The target is phosphoribosylaminoimidazolesuccinocarboxamide synthase, an enzyme of purine biosynthesis. Its site is a largely helical surface, bordered by loops and a short stretch of strand, and the binder is a 119-residue nanobody.

Target sequence: MKLITEGKVKTVYQGDDAQQVIIEYHDKVTAGNGEMVDHPLGKGSLCCSISALIFETLAKEHIPTHYINMVGANKMICKKVEIVPLEVICRNRAAGSIVRETTLQEGYSLPHPIVEFFLKDDSKHDPLLTKDRVRLMGYDPEPFIEMTLRINDILRSVFYITGIDLVDFKIEFGYTAHGELLLADEISPDSMRLWKIGGDERFDKDLFRNDEGDIVPAYREILDRLQPLAIQ

Starting nanobody sequence: ELQLVESGGGLVQAGGSLTVSCAASGFTSEIAYDGWSRQAPGKERELVAAILITDIIYYADTVKGRFTISRDNAKNTLYLQMNSLKPEDTAMYYCAKGLYNGGGVIEYWGQGTQVTVSG

Predicted complex (target, then binder):
């Protein structure tokens, strides 16, 4: 397979169809802009499976995504897109950078969900972008905000019914060669904060970031909670 | 005013069937889910079935294959068809709605309808 891009935890190959790619998920977790690294066995297949279930759920609700189907345990066939160089973050509760960069306390329930943009550029440490800065980069922020809030409504209800509070998540978008805007990249506990309702447990990458536990059992728990909803 | 009114509960023999329904009024906000919960004496309330704002329907393992949830949006009514009833299905059955409220979900409950399965 011809390599297109090698990321921190995923590799993208050219698919047999010119308009498709194959994304391989690796047993690798990183944090601290790549300074923390580990190789948990089974992590890649868990993220792949969780992302596939979430993309399938979103597609049933008419969210356009790049996902086509899984190949084996850790690979996806996806529509080929040019990635928009933005990280789009939706927040329902305060956690992560918003706590460090404002006076908000961790866990504070926001009065309404918010959507924030960050530049996808490691050399600049992914700085926060206002809507005007997104426009200066040549992108209209409003379709991203609208789709992100729709995704949040769907995923909040899905996780809530399984006993999980969806605190925040990061997504990325891309355009096909024909100009269609698709949800791309992945949606997994690597890019979400998932807290147990009525308890102190966390089921996301913060366990690795904070040296608080093993992500493999935590990600398995998320997959197990989501699986019954996908069958129905 | 927000109202959820359950009806259709009663006494039924084991192996029988029963349909409960829930009439909703006053709900104009975006709904996270519609569902049925039950509470047996001395036990915690448990979610039995739900329809999310998606096409996804949830069933608890204890009722999967026996119960069917459905919704008539024109009548603003939620249904639970309960087949092959067992004595352990005996409980107060509550209609539930989850509404988005900021970063969370607020749940509303009806008064409940008693289902008693004998034998």
């Amino acid at each position: 397979m011809k390599l297109i891009t090698e990321g921190k935890v995923k590799t993208v190959y050219q698919g047999d169809d010119a308009q498709q790619v194959i994304i391989e998920y690796h047993d690798k977790v990183t944090a601290g802009n790549g300074e923390m690294v580990d190789h948990p066995l089974g992590k890649g297949s868990l993220c792949c499976s969780i992302s596939a279930l979430i993309f399938e759920t979103l597609a049933k609700e008419h969210i356009p995504t790049h996902y086509i189907n899984m190949v084996g345990a850790n690979k996806m066939i996806c529509k080929k897109v040019e990635i928009v160089p933005l990280e789009v973050i939706c927040r329902n509760r305060a956690a992560g950078s918003i706590v460090r960069e404002t006076t908000l306390q961790e866990g504070y329930s926001l009065p309404h969900p918010i959507v924030e943009f960050f530049l996808k550029d490691d050399s600049k440490h992914d700085p926060l972008l206002t809507k005007d800065r997104v426009r200066l980069m040549g992108y209209d922020p409003e379709p991203f905000i609208e789709m992100t809030l729709r995704i949040n409504d769907i995923l909040r209800s899905v996780f809530y019914i399984t006993g999980i509070d969806l605190v925040d998540f990061k997504i990325e978008f891309g355009y096909t060669a024909h100009g269609e805007l698709l949800l791309a990249d992945e949606i997994s506990p690597d890019s979400m904060r998932l807290w147990k309702i009525g308890g102190d447990e966390r089921f996301d990458k913060d366990l690795f970031r904070n040296d608080e536990g093993d992500i493999v059992p935590a990600y398995r728990e998320i997959l197990d909670r989501l699986q019954p909803l996908a069958i129905q | 005013e927000l109202q959820l009114v359950e009806s259709g509960g009663g006494l039924v023999q084991a192996g029988g069937s029963l349909t409960v329904s829930c009439a909703a009024s006053g709900f104009t906000s975006e709904i996270a889910y519609d569902g049925w919960s039950r509470q047996a004496p001395g036990k915690e309330r448990e979610l039995v079935a739900a329809i999310l704002i998606t096409d996804i329907i949830y069933y608890a393992d204890t009722v999967k294959g026996r119960f069917t949830i459905s919704r008539d949006n024109a009548k603003n009514t939620l249904y639970l068809q309960m087949n092959s009833l067992k004595p352990e299905d005996t409980a107060m059955y509550y209609c539930a709605k989850g509404l988005y409220n900021g970063g969370g979900v607020i749940e509303y409950w009806g008064q409940g309808t008693q289902v008693t399965v004998s034998g």

All structures and changes in binding described here are computed, and none has been checked by experiment. Residues are numbered sequentially along each chain, without an antibody numbering scheme. Each round is built on and compared with the current lead, which at first is the starting design.

## Round 1: G103S

Does G103S help or hurt?

Prediction: It hurts, badly. The binder's Gly103, in CDR3, makes a backbone-to-backbone hydrogen bond with Leu110 in a target loop. With serine there, the nanobody has no reliable placement on the target. Serine may restrict the loop without offering a useful contact in return.

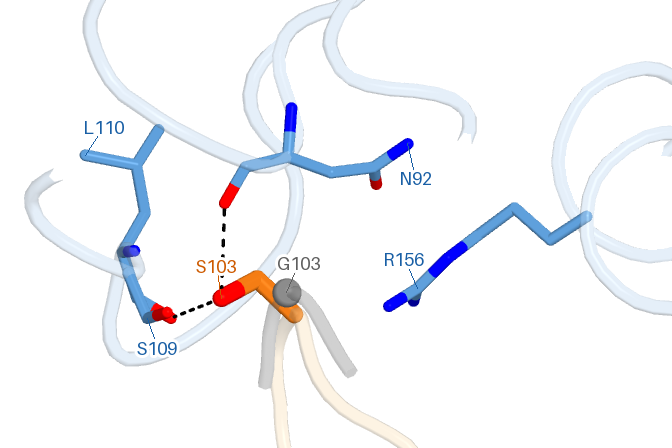
G103S, with the old side chain in gray, the new in orange, and target residues Asn92, Ser109, Leu110 and Arg156 in blue. Dashes in these pictures mark polar contacts in a single prediction; some don't hold up in repeat predictions, and the text doesn't count them.

## Round 2: L52Y

Would L52Y hurt how this binder sticks to the target?

Prediction: Yes, it is expected to hurt a great deal. Leu52 in CDR2 rests against the target's hydrophobic Val158 and Ile161, and the tyrosine variant finds no convincing fit. A large ring with a polar tip is probably too much for this space against the helix.

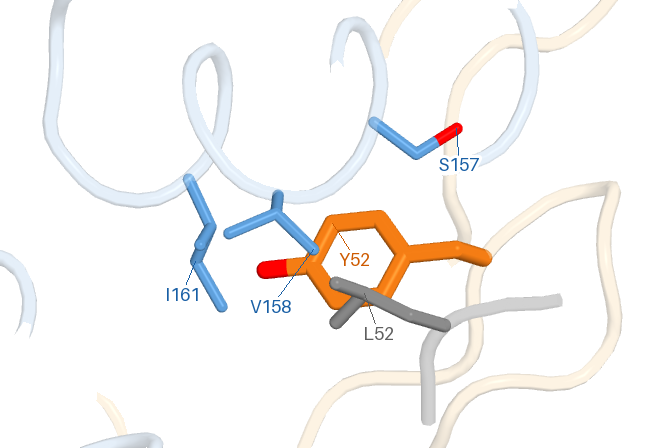
L52Y beside target residues Ser157, Val158 and Ile161.

## Round 3: T54Y + E107M

Is T54Y + E107M harmful or helpful?

Prediction: Harmful, apparently. Thr54 in CDR2 lies against the target's Glu61 and Ile154, while Glu107 in CDR3 touches and hydrogen-bonds to the target's Tyr160. The variant's position is uncertain. Methionine is a poor hydrogen-bond partner and tyrosine adds bulk, so either substitution could be responsible.

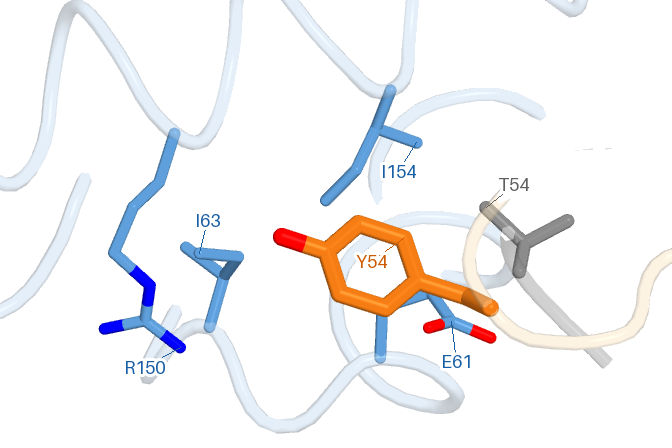
T54Y laid onto the earlier design's pose, near target residues Glu61, Ile63, Arg150 and Ile154.

## Round 4: Y100R

Does binding rise after Y100R?

Prediction: No, it falls. Tyr100 in CDR3 leans on the target's Asp153 and Arg156 and hydrogen-bonds to the Asp153 backbone. No dependable arrangement emerges for the arginine variant. Losing the flat ring and putting a positive charge beside Arg156 are both plausible costs.

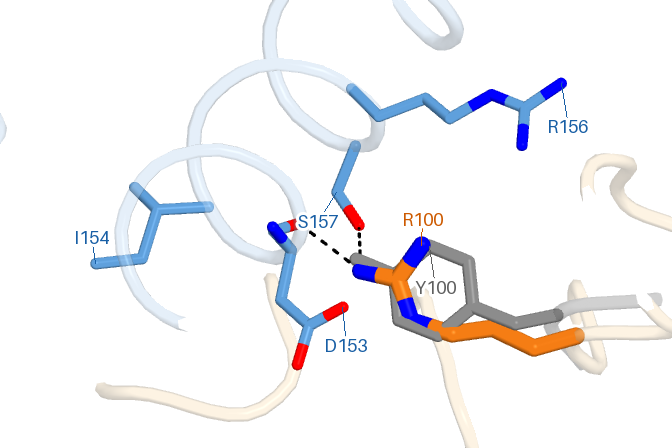
Y100R with target residues Asp153, Ile154, Arg156 and Ser157.

## Round 5: D55K

Does binding to the target get worse or better with D55K?

Prediction: Much worse, most likely. Asp55 in CDR2 sits near the target's Glu61, another negative charge, so lysine looks attractive on paper. Yet the variant cannot be placed with confidence, and the contacts do not explain why. Lysine's length or the target's nearby Lys60 may count against it.

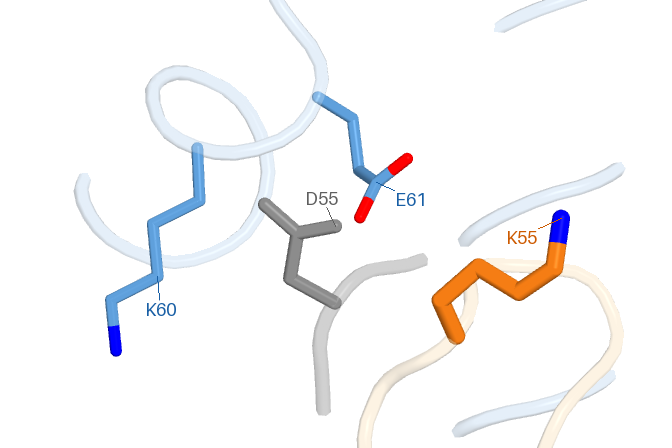
D55K near target residues Lys60 and Glu61.

## Round 6: A32H + T54D

If we introduce A32H + T54D, should we expect the binder to improve?

Prediction: No, expect a steep decline. Ala32 in CDR1 only grazes the target's Ser157, and the binder's Thr54 meets the target's Glu61 and Ile154. The variant has no settled binding mode. Histidine could crowd the helix, or aspartate could be repelled by Glu61, but the effects cannot be separated.

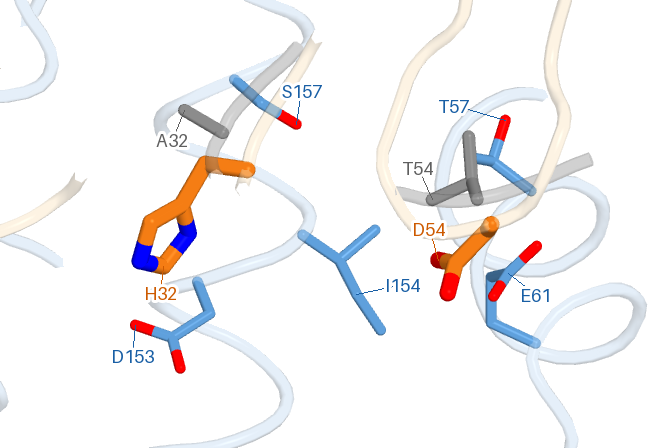
A32H + T54D laid onto the earlier design's pose, with target residues Thr57, Glu61, Asp153, Ile154 and Ser157.

## Round 7: T54E

Does T54E help or hurt?

Prediction: It helps. Like threonine, the binder's Glu54 rests against the target's Glu61, but it trades the contact with Ile154 for a salt bridge to the target's Arg150. Glutamate reaches farther than aspartate, and that pairing may offset the like charge of Glu61. Elsewhere, the binder's Tyr100 gains a hydrogen bond to the target's Ser157 backbone, while the binder's Ala50 loses touch with the target's Ile161. This variant becomes the current lead.

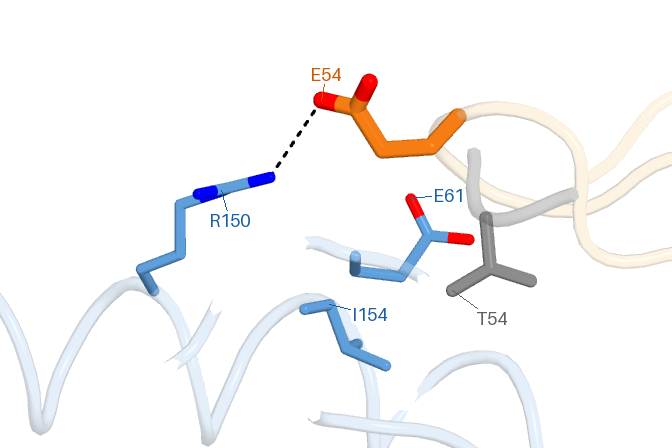
T54E among target residues Glu61, Arg150 and Ile154.

## Round 8: Y58F + Y100A

Would Y58F + Y100A weaken the binder's hold on the target?

Prediction: Yes, severely. Tyr58 in CDR2 covers the target's Ile161 and Pro228. The binder's Tyr100 lies along the target's Arg156 and hydrogen-bonds to the backbone at Asp153 and Ser157. The variant yields no trustworthy complex. Phenylalanine keeps a ring whereas alanine removes one, making Y100A the likelier cause, though neither is tested alone.

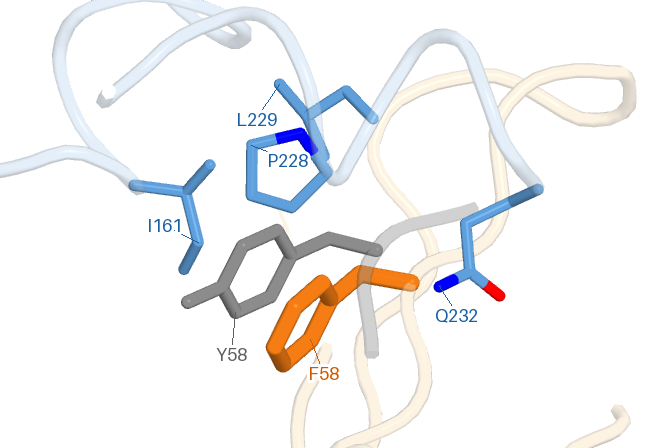
Y58F with target residues Ile161, Pro228, Leu229 and Gln232.

## Round 9: Y33M + G104R

Is Y33M + G104R harmful or helpful?

Prediction: Very harmful, apparently. Tyr33 in CDR1 nestles against the target's Tyr160 and Ile161, while Gly104 in CDR3 brushes the target's Ser109 and Arg156. How the variant would sit is unclear. The cost could come from losing the aromatic ring, from adding positive charge near Arg156, or from both.

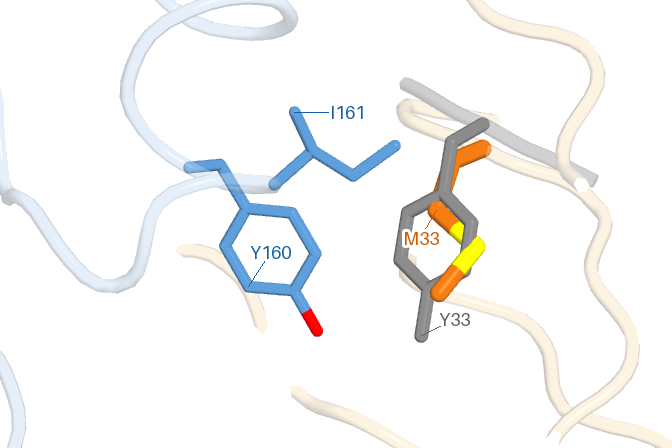
Y33M beside target residues Tyr160 and Ile161.

## Round 10: Y59H

Does binding rise after Y59H?

Prediction: No, it stays about flat. Tyr59 in CDR2 only skims the target's Pro228 and Gln232, and histidine makes no lasting contact, which suggests a peripheral position. The backbone of the binder's Ile53 gains a hydrogen bond to the target's Ser157, without evident benefit. The current lead is unchanged.

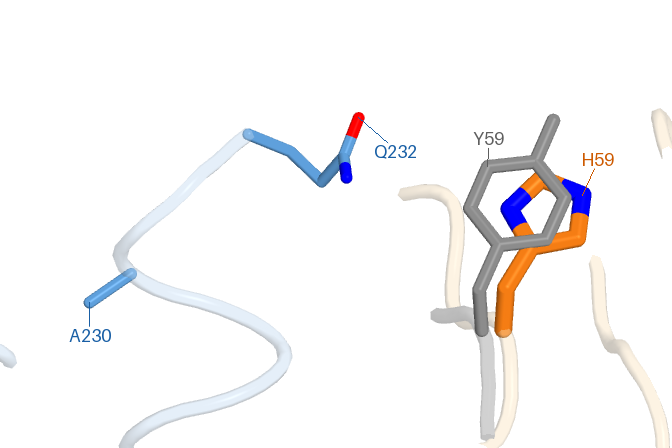
Y59H near target residues Ala230 and Gln232.

## Round 11: Y100H

Is binding worse or better with the Y100H variant?

Prediction: Most likely neither. The binder's His100 still lies against the target's Arg156, and a hydrogen bond to Ser157 replaces tyrosine's bonds to the target backbone. A polar ring seems to serve where arginine does not. In CDR2, Glu54 loses its salt bridge to the target's Arg150, and Asp55 comes close to the target's negative Glu61. The current lead keeps tyrosine.

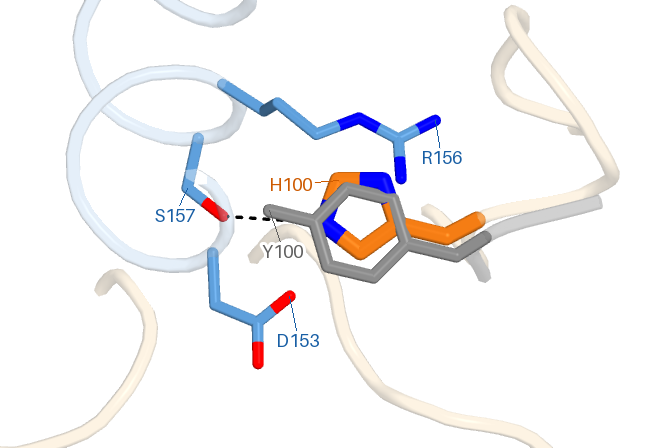
Y100H with target residues Asp153, Arg156 and Ser157.

## Round 12: G104D

If we introduce G104D, should we expect the binder to improve?

Prediction: Yes, improvement is expected. Where glycine hardly meets the target, the binder's Asp104 forms a salt bridge with the target's Arg93, and the neighboring Gly103 backbone hydrogen-bonds to the same arginine. An acid appears to suit this positive patch.

CDR2 contacts shift too. Ala50 regains the target's Ile161, Asp55 nears its Glu61, Ile53 leaves its Asp153, and Glu54 loses both its packing against Glu61 and its bridge to Arg150. That bridge therefore seems dispensable. G104D joins T54E in the current lead.

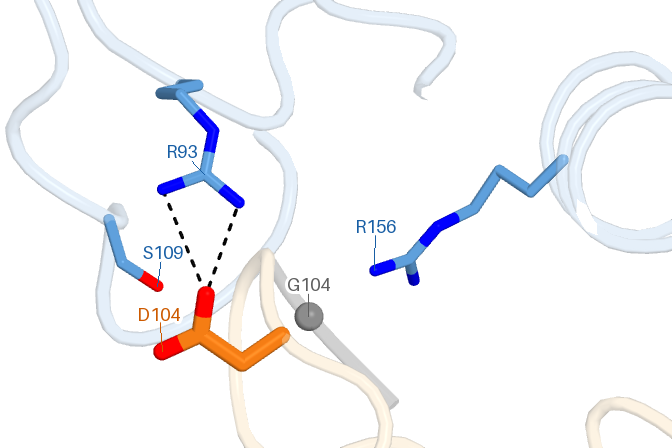
G104D among target residues Arg93, Ser109 and Arg156.

## Round 13: E30N + D55S

Does E30N + D55S help or hurt?

Prediction: It helps. The binder's Ser55 keeps aspartate's backbone hydrogen bond to the target's Glu61, adds a side-chain bond to it, and removes the like charge. In CDR1, Glu30 has only glancing contact with the target's Arg156, and Asn30 has no regular partner. The contacts point toward the small, neutral serine, but its share of the gain is not isolated. Both substitutions are carried forward.

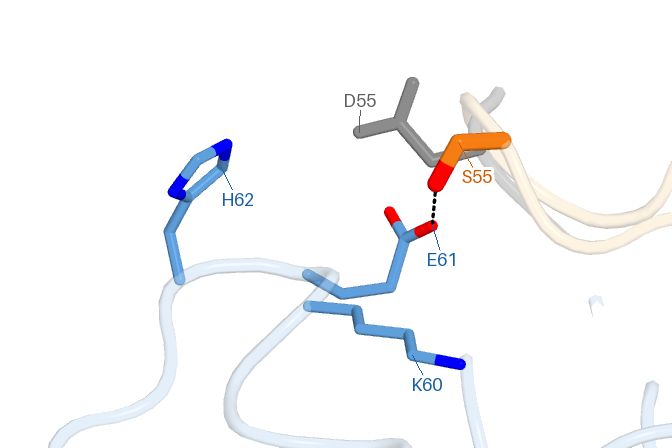
D55S beside target residues Lys60, Glu61 and His62.

## Round 14: L52I + G103H

Would L52I + G103H hurt how this binder sticks to the target?

Prediction: No, it should help, actually. The binder's Ile52 touches the target's Ser157, Val158 and Ile161, just as leucine does. His103 gives up glycine's backbone bonds to the target's Arg93 and Leu110 but keeps the one to Ser109. Its ring settles against the target's Asn92, Arg93 and Arg156, and hydrogen-bonds to Arg156, Asp165 and the Leu166 backbone.

The binder's Tyr58 also gains contact with the target's Pro228, while the binder's Gly102 loses a backbone bond to Arg156. Histidine may fill a space that serine is too short to span, although L52I could contribute as well. Both enter the current lead.

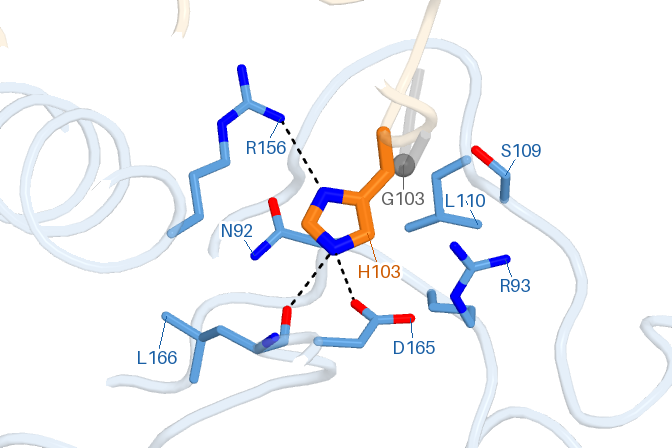
G103H with target residues Asn92, Arg93, Ser109, Leu110, Arg156, Asp165 and Leu166.

## Round 15: I56L + G102E

Does binding get worse or better with I56L + G102E?

Prediction: Far worse, most likely. In CDR2, Leu56 keeps isoleucine's contacts with the target's Thr57 and Glu61 but exchanges hydrophobic Val158 for Lys60. In CDR3, Glu102, like glycine, only brushes the target around Pro111 and Arg156.

Elsewhere, the binder's Ala32 and Ser55 lose hydrogen bonds and Tyr100 slips off the target's Arg156, though Ile53, Tyr100 and His103 pick up other contacts. Poorer packing or a less flexible CDR3 might explain the drop. Neither substitution is kept.

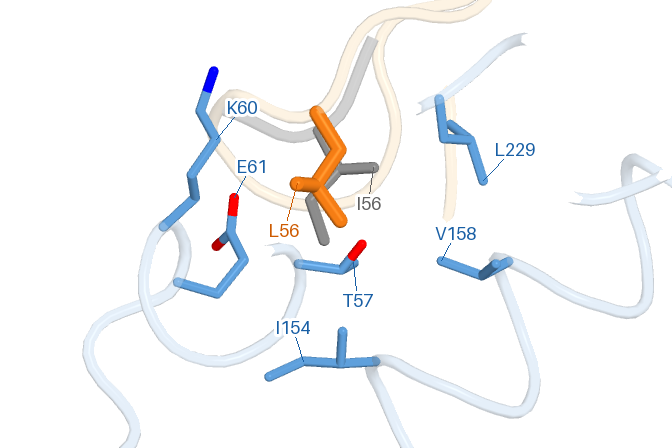
I56L among target residues Thr57, Lys60, Glu61, Ile154, Val158 and Leu229.

## Round 16: H103D

If we introduce H103D, should we expect the binder to improve?

Prediction: No, expect a decline. The binder's Asp103 forms a salt bridge with the target's Arg93 and a hydrogen bond to Ser109, but forfeits histidine's packing and its bonds to Arg156, Asp165 and Leu166. The binder's Ala32 also loses its backbone bond to the target's Ser157. The ring's fit appears to be worth more than the charge pair, and histidine stays.

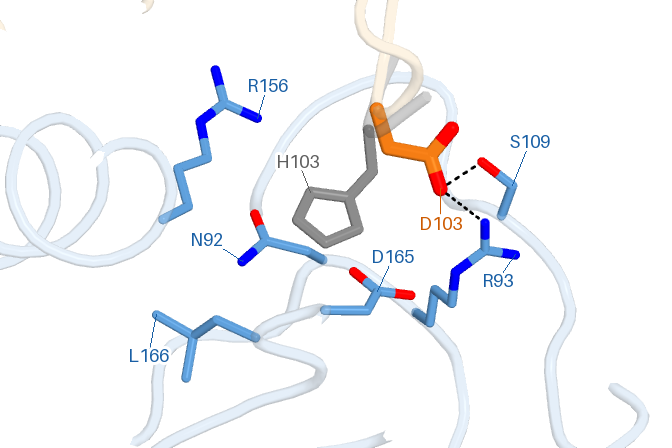
H103D with target residues Asn92, Arg93, Ser109, Arg156, Asp165 and Leu166.

## What the predictions favor

The best design comes from round 14 and carries E30N + L52I + T54E + D55S + G103H + G104D. It is predicted to bind far better than the start, with a confidently modelled interface.

Its sequence: ELQLVESGGGLVQAGGSLTVSCAASGFTSNIAYDGWSRQAPGKERELVAAIIIESIIYYADTVKGRFTISRDNAKNTLYLQMNSLKPEDTAMYYCAKGLYNGHDVIEYWGQGTQVTVSG

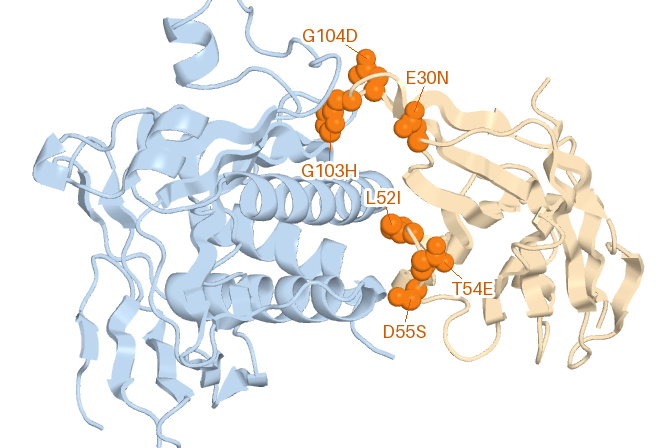
The whole final complex, with the target in pale blue, the binder in pale orange, and side chains that differ from the start as orange spheres.

The modelled interface centers on the target helix bearing Val158, Tyr160 and Ile161, covered by the binder's Tyr33, Ile52, Ile56, Tyr58 and Val105, with Glu107 hydrogen-bonding to Tyr160. The predictions favor preserving this aromatic and aliphatic surface, with leucine or isoleucine at binder position 52.

Near the target's Glu61, they favor glutamate at binder position 54 and probably a small, neutral hydrogen-bond donor such as serine at 55. In CDR3, they favor tyrosine or histidine at 100 against the target's Arg156, histidine at 103 reaching toward its Asp165, and aspartate at 104 paired with its Arg93. Binder positions 30 and 59 make little contact.

The predictions argue against tyrosine at 52, lysine at 55, arginine at 100, and serine or aspartate at 103. Paired substitutions also suggest caution about removing the rings at 33 and 100, adding arginine at 104, or altering Ile56 and Gly102. Matching charges alone is an unreliable guide on this target, where a side chain's size and shape appear to matter as well.